Mutating a nanobody against an Inh/omp19 family protein

The target was a protease inhibitor Inh/omp19 family protein from the Rhizobium/Agrobacterium group.

Target sequence: ASAPTTTAPMPGAEPGAMAANALDITKESMVGSWRVNGSCDMFLTLTNLGSGSRGGTRGCVGELTAMGSWEVAGKQVLLKDRSGNQLGSVYKTADNRFQGQTSTGQSISLSR

Starting nanobody, numbered sequentially along the chain: EVQLVESGGGLVQAGGSLRLSCVASGITLSDHELAWYRQPPGNERDWVATIKKSKTVYADSVKGRFTVSRDNAKNTLYLQMNSLEPEDTATYYCWDADDEIWGQGTLVTVSS

The predicted pose of the binder on its target:
């Protein structure tokens, strides 16, 4: 059920609008490093883990410090810890640009 | 102990070519996902190229000019850099995604 007590949706997260405008993602196009929120780096690889493909962050703080794996699921990239627990997800908004949120609602912007 | 050691950096004129090497010890690189990153002076470390088995992927800024390859007999990763521009000036690092190990870096300076 929706959360009727809020009068505005979370910033940067209108699910229908993001899904309707989301671009297709190829896994290979994600390889390499990405700038996170203008402040730190994420790296994504094709090396297989049980939880997805190996990845991580460098210089980040908060929830994303635990990131260790990722996968492409439909039109989103799932960001996960090494055990496979989802930490957040992002959608492609333009070439080399992604937007999304952590599981607690903090914004994630990827660019390169 | 596992180590990656880059070499081949130096001063080169714009338009020139340079080949970087990354020699591994303590591991066999043959199936590993390997990458080159670079860090321009005063800037963040950026992804350049990745090789996994026969698959190679390049950052847009180097496509058509740089070629990543490996020589399994020498346990060595290479980066052939052609048509160098001053913007290619950086410390270049090799990275082994499977072992999560960085090399120490080799400086490339491209003069105009």

All structures and changes in binding described here were predicted, not measured.

The first mutant changed K to G at position 53, in the binder's CDR2. Predicted affinity for the target increased over the starting design. Neither residue made a steady contact with the target, so the contacts did not explain the gain, although glycine may have let the loop adopt a more comfortable shape. This mutant became the parent sequence.

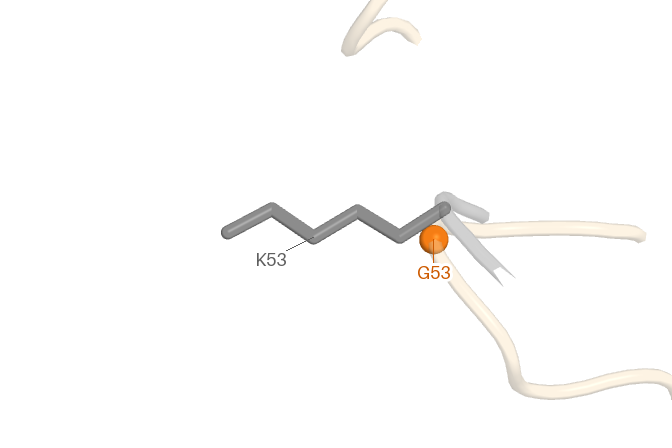
K to G at position 53, with the old side chain gray and the new residue orange; target residues, blue in close-ups, are too distant to appear here. Only one of the repeated predictions is pictured each time, with dashes for its possible hydrogen bonds; the text counts only contacts that most of the models share.

Changing E to N at position 33, in CDR1, severely compromised predicted affinity. E33 had rested against target T45 and L46, hydrogen bonding to T47 and to the backbone of L46 and T47. The mutant could not be placed reliably on the target. Asparagine is shorter and uncharged, and probably could not sustain those bonds. The parent sequence kept E33.

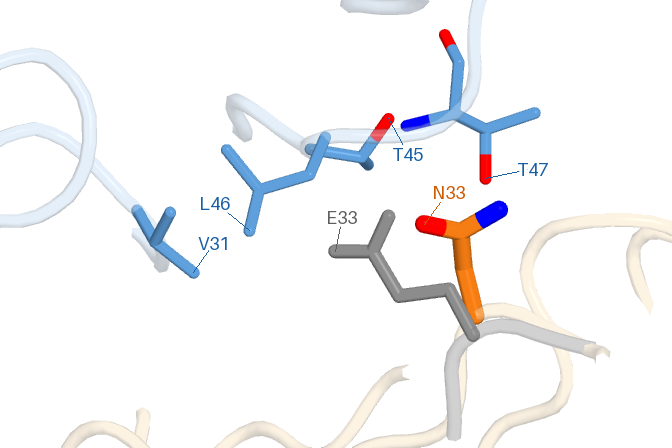
E to N at position 33, laid onto the parent's pose, with target V31, T45, L46 and T47.

For D to T at position 98, in CDR3, essentially no change in binding was predicted. D98 had hydrogen bonded to target T47, whereas threonine only grazed T47 and R54. That bond therefore seemed dispensable in this background. The mutation was not carried forward.

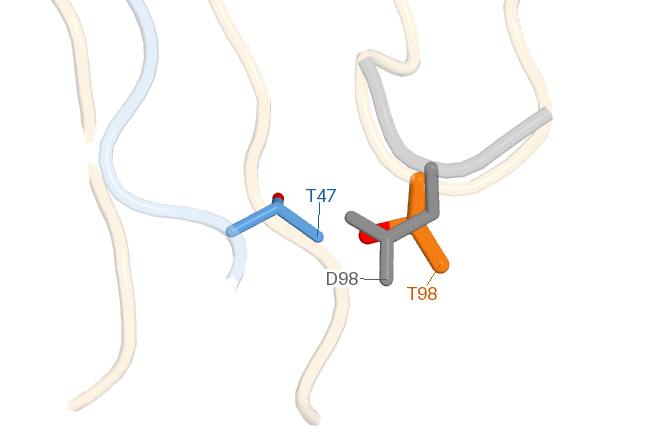
D to T at position 98, beside target T47.

The mutation E to L at position 33 was predicted to be a major setback. No dependable binding arrangement emerged. Leucine approaches glutamate in size, but its side chain cannot hydrogen bond to target L46 or T47, which suggested that bulk alone was not enough here. E33 stayed.

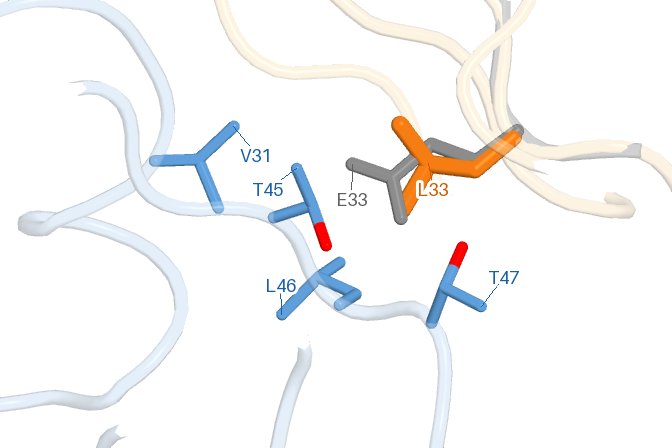
E to L at position 33, laid onto the parent's pose, with target V31, T45, L46 and T47.

After K to H at position 52, in CDR2, predicted affinity increased relative to the parent sequence. Both residues lay against target L46, but binder K55 now met L46 too. A flat ring may have suited this hydrophobic spot better than a flexible, charged chain. The gain came despite the loss of hydrogen bonds from the binder's W47 backbone to target S33 and from D98 to target T47, and of E100's salt bridge with target R54. H52 joined G53 in the parent sequence.

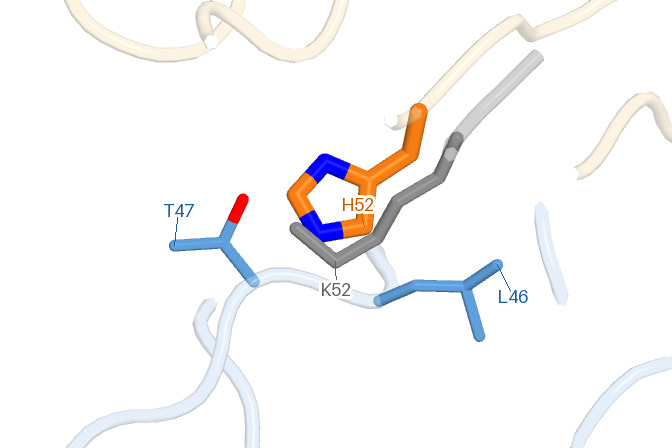
K to H at position 52, with target L46 and T47.

Changing H to I at position 52 badly compromised modelled affinity. Isoleucine still touched target L46, but binder K55 no longer did. Binder Y37 also left target S33, and binder R45 approached the similarly charged target R58. Regained contacts with target T45 and T47 evidently did not compensate, and hydrophobicity alone seemed a poor substitute for histidine's shape or polarity. H52 was retained.

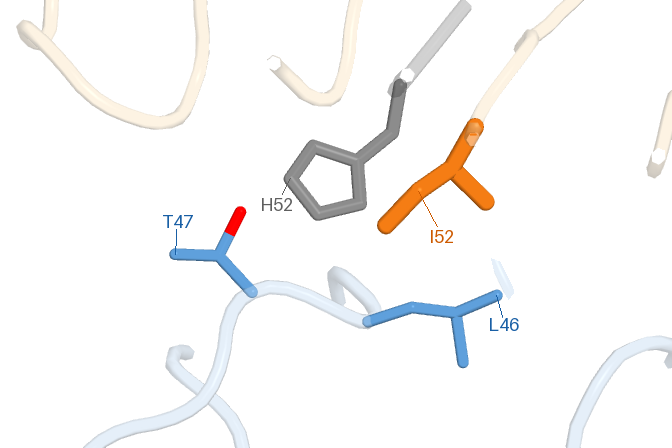
H to I at position 52, with target L46 and T47.

When D to T at position 98 was tried again, now alongside H52, the predicted change in binding was a decrease. Both residues only brushed target T47 and R54. Binder E100 recovered its salt bridge with target R54, while binder K55 lost target L46. That contact had been absent from the earlier parent sequence, which may explain why a once neutral mutation now had a cost. D98 stayed.

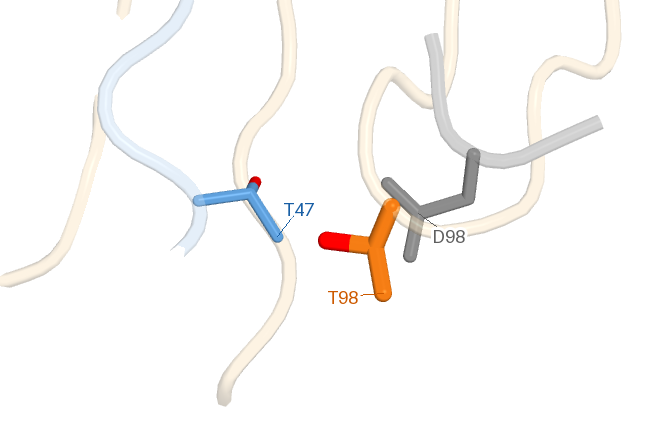
D to T at position 98, beside target T47.

The mutation E to T at position 33 was computed to be a large setback. Threonine touched target V31 and T45 and kept the hydrogen bond to the L46 backbone, but lost glutamate's bonds to T47. The binder shifted, and its framework residues Y37, E44 and W47 came away from target S33, R35 and V31, respectively. The shorter side chain may have reached the target only by displacing the rest of the interface. It was not kept.

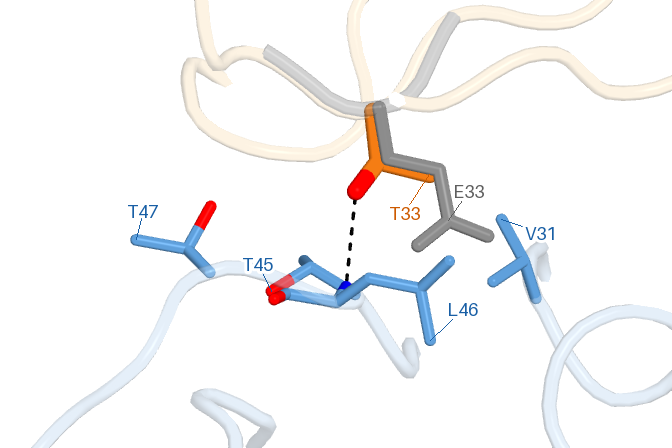
E to T at position 33, with the parent laid onto the new pose beside target V31, T45, L46 and T47.

Following D to L at position 98, predicted affinity fell sharply. Like aspartate, leucine scarcely reached target T47 and R54. Binder E100 gained a salt bridge with R54, but binder Y37, E44 and K55 lost their contacts with target S33, R35 and L46. A hydrophobic side chain probably fitted this polar neighborhood poorly. The parent sequence was unchanged.

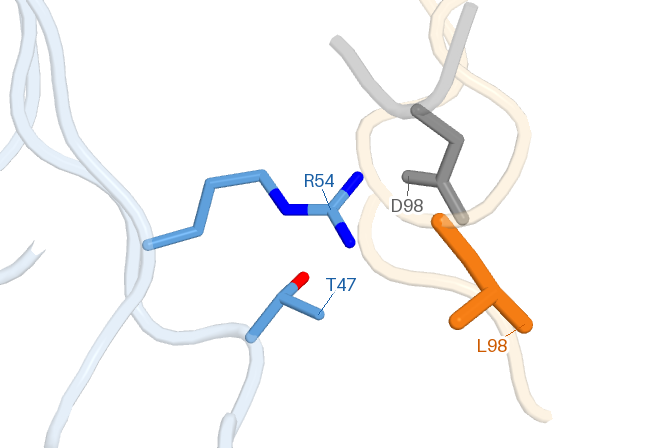
D to L at position 98, with target T47 and R54.

Changing A to G at position 97, in CDR3, greatly compromised predicted affinity. Alanine had only skimmed target T45 and R54, yet the mutant gave no trustworthy complex. Such light contacts did not explain the loss; glycine may have made the loop too flexible. A97 remained.

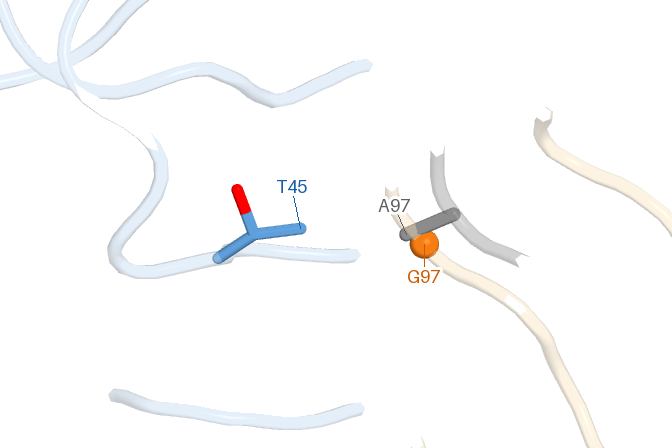
A to G at position 97, beside target T45.

For D to P at position 98, the computed change in binding was a large decrease. Aspartate had lain loosely near target T47 and R54, and with proline the binder's placement became uncertain. Proline restricts the backbone and removes its amide hydrogen, either of which could have distorted CDR3. The mutant was discarded.

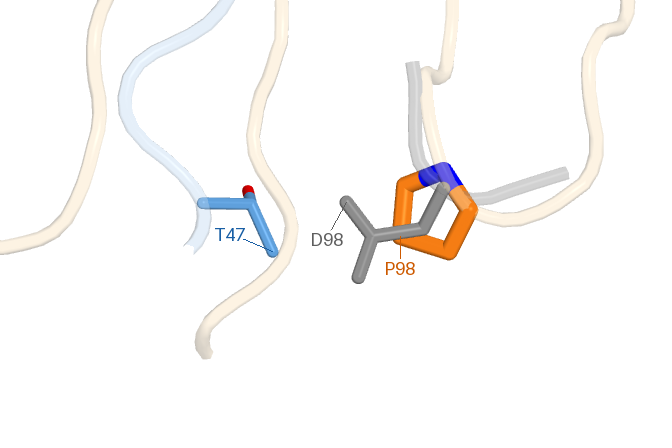
D to P at position 98, laid onto the parent's pose, beside target T47.

The mutation E to P at position 100, in CDR3, was predicted to be a serious setback. Glutamate had lightly touched target F43 and R82, whereas proline just reached R54. Hydrogen bonds formed elsewhere to target S33, T47 and R54, but binder Y37, E44 and K55 lost their packing. Removing a negative charge near two arginines, constraining the backbone, or both may have been responsible. E100 was kept.

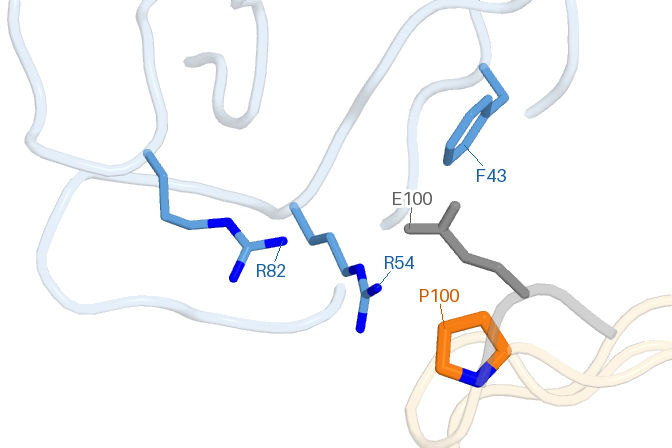
E to P at position 100, with target F43, R54 and R82.

After T to W at position 50, in CDR2, predicted affinity dropped far below that of the parent sequence. Threonine had sat against target V31. Tryptophan reached both V31 and L46, but the binder moved. Its E33 lost its packing and backbone hydrogen bond at target L46, bonding instead to T45 and R54. The large ring seemed to pry E33 from its preferred site, and T50 stayed.

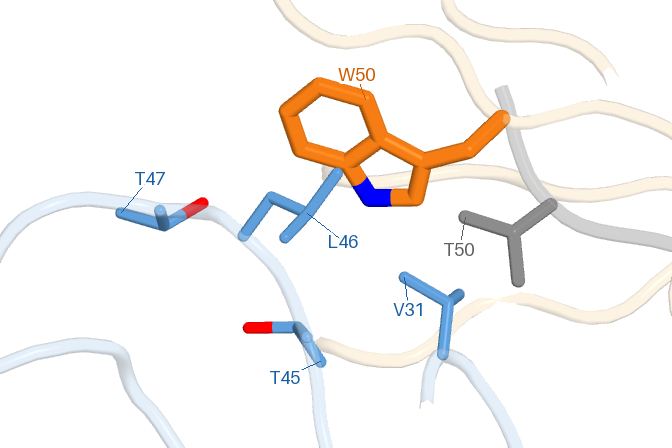
T to W at position 50, with target V31, T45, L46 and T47.

Changing E to Y at position 33 heavily compromised modelled affinity. The mutant had no well-defined position on the target. Tyrosine can hydrogen bond, but a hydroxyl on a bulky ring probably could not reproduce the carboxylate's fit at target L46 and T47. The mutation was dropped.

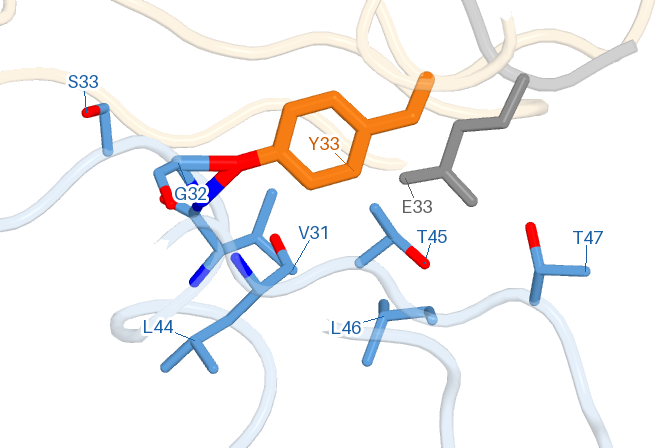
E to Y at position 33, with target V31 to S33 and L44 to T47.

For D to E at position 98, the predicted change in binding was a decrease. The longer side chain settled against target T47, binder A97 met target T45, and binder E100 paired with target R54. However, binder K55 again lost target L46. Since the charge was preserved, aspartate's shorter length appeared to matter. D98 was retained.

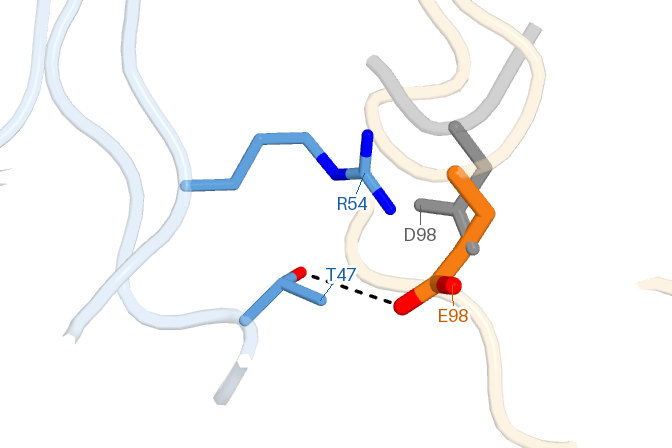
D to E at position 98, with target T47 and R54.

The mutation H to M at position 52 was a predicted setback. Methionine maintained contact with target L46, and the binder's W47 backbone hydrogen bond and E100 salt bridge returned. As with isoleucine, though, binder Y37 and K55 parted from target S33 and L46. A flexible chain may have been easier to accommodate than branched isoleucine, without matching the ring. H52 stayed.

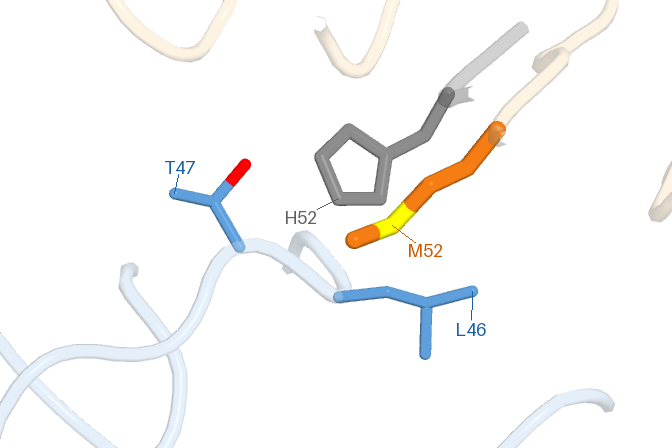
H to M at position 52, with target L46 and T47.

Following L to M at position 34, in CDR1, predicted affinity increased. Neither residue consistently touched the target, but binder D98 regained its hydrogen bond to target T47, and binder E100 its salt bridge with target R54. This position usually faces a nanobody's core, so methionine may have adjusted the loops from within. M34 joined H52 and G53 in the parent sequence.

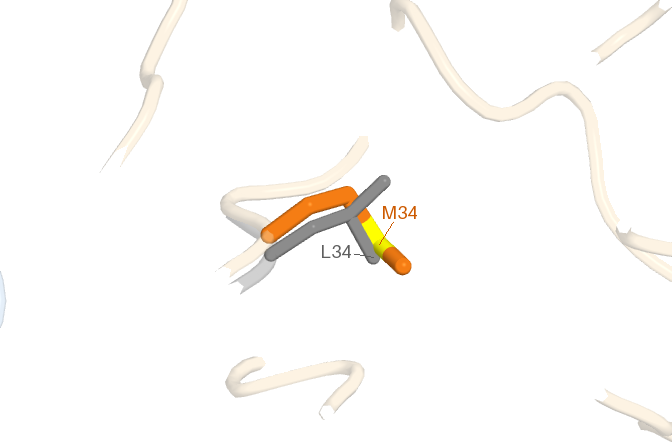
L to M at position 34, with no target residue near enough to be drawn.

Changing E to S at position 33 severely compromised predicted affinity. Serine retained contact with target T45 and the hydrogen bond to the L46 backbone, but lost the bonds to T47. The binder shifted, its Y37 and W47 lost packing against target S33 and V31, and its D60 approached the like charge of target D95. As with threonine, a short hydroxyl side chain seemed unable to hold the binder in place. E33 was kept.

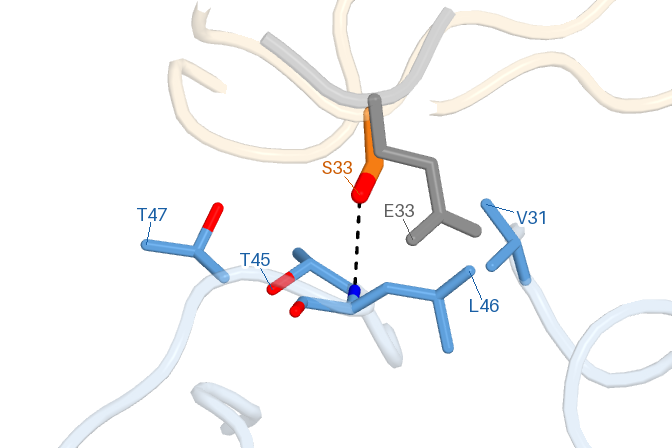
E to S at position 33, with the parent laid onto the new pose beside target V31, T45, L46 and T47.

The best design overall combined L to M at position 34, K to H at position 52 and K to G at position 53. It was predicted to bind far better than the starting nanobody, and its interface was modelled with confidence.

Final sequence: EVQLVESGGGLVQAGGSLRLSCVASGITLSDHEMAWYRQPPGNERDWVATIHGSKTVYADSVKGRFTVSRDNAKNTLYLQMNSLEPEDTATYYCWDADDEIWGQGTLVTVSS

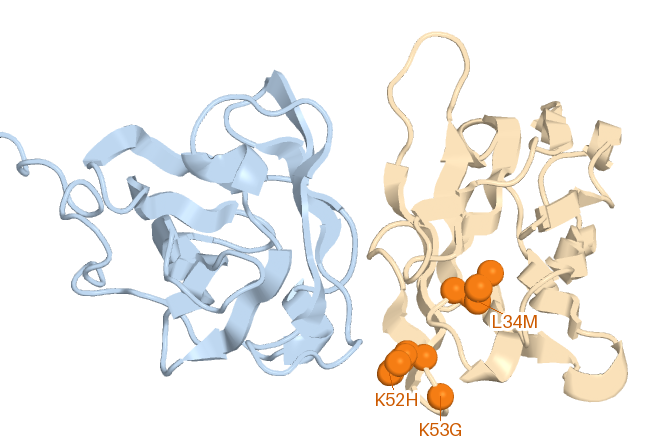
The final complex, with the target pale blue, the binder pale orange and the side chains that differ from the start as orange spheres.

Against this target, the predictions most consistently favored glutamate at binder position 33, hydrogen bonded to T47 and the backbone of L46 and T47 on the target. Shorter, hydrophobic and aromatic replacements all fared far worse. Nearby, they favored a small T50 against target V31 and H52 against target L46 and T47, with binder K55 touching L46 and pairing with target E28. Binder Y37, E44, W47 and W95 supplied further packing around target S33, R35 and F43, though none was mutated.

In the binder's CDR3, the predictions favored A97, a short acidic D98 and an acidic E100 facing target T47 and R54, while M34 and G53 helped without steady contact. They disfavored a bulky ring at position 50, isoleucine or methionine at 52, glycine at 97, leucine at 98, and proline at 98 or 100. New contacts did not improve predicted binding when the binder shifted or its K55 lost target L46.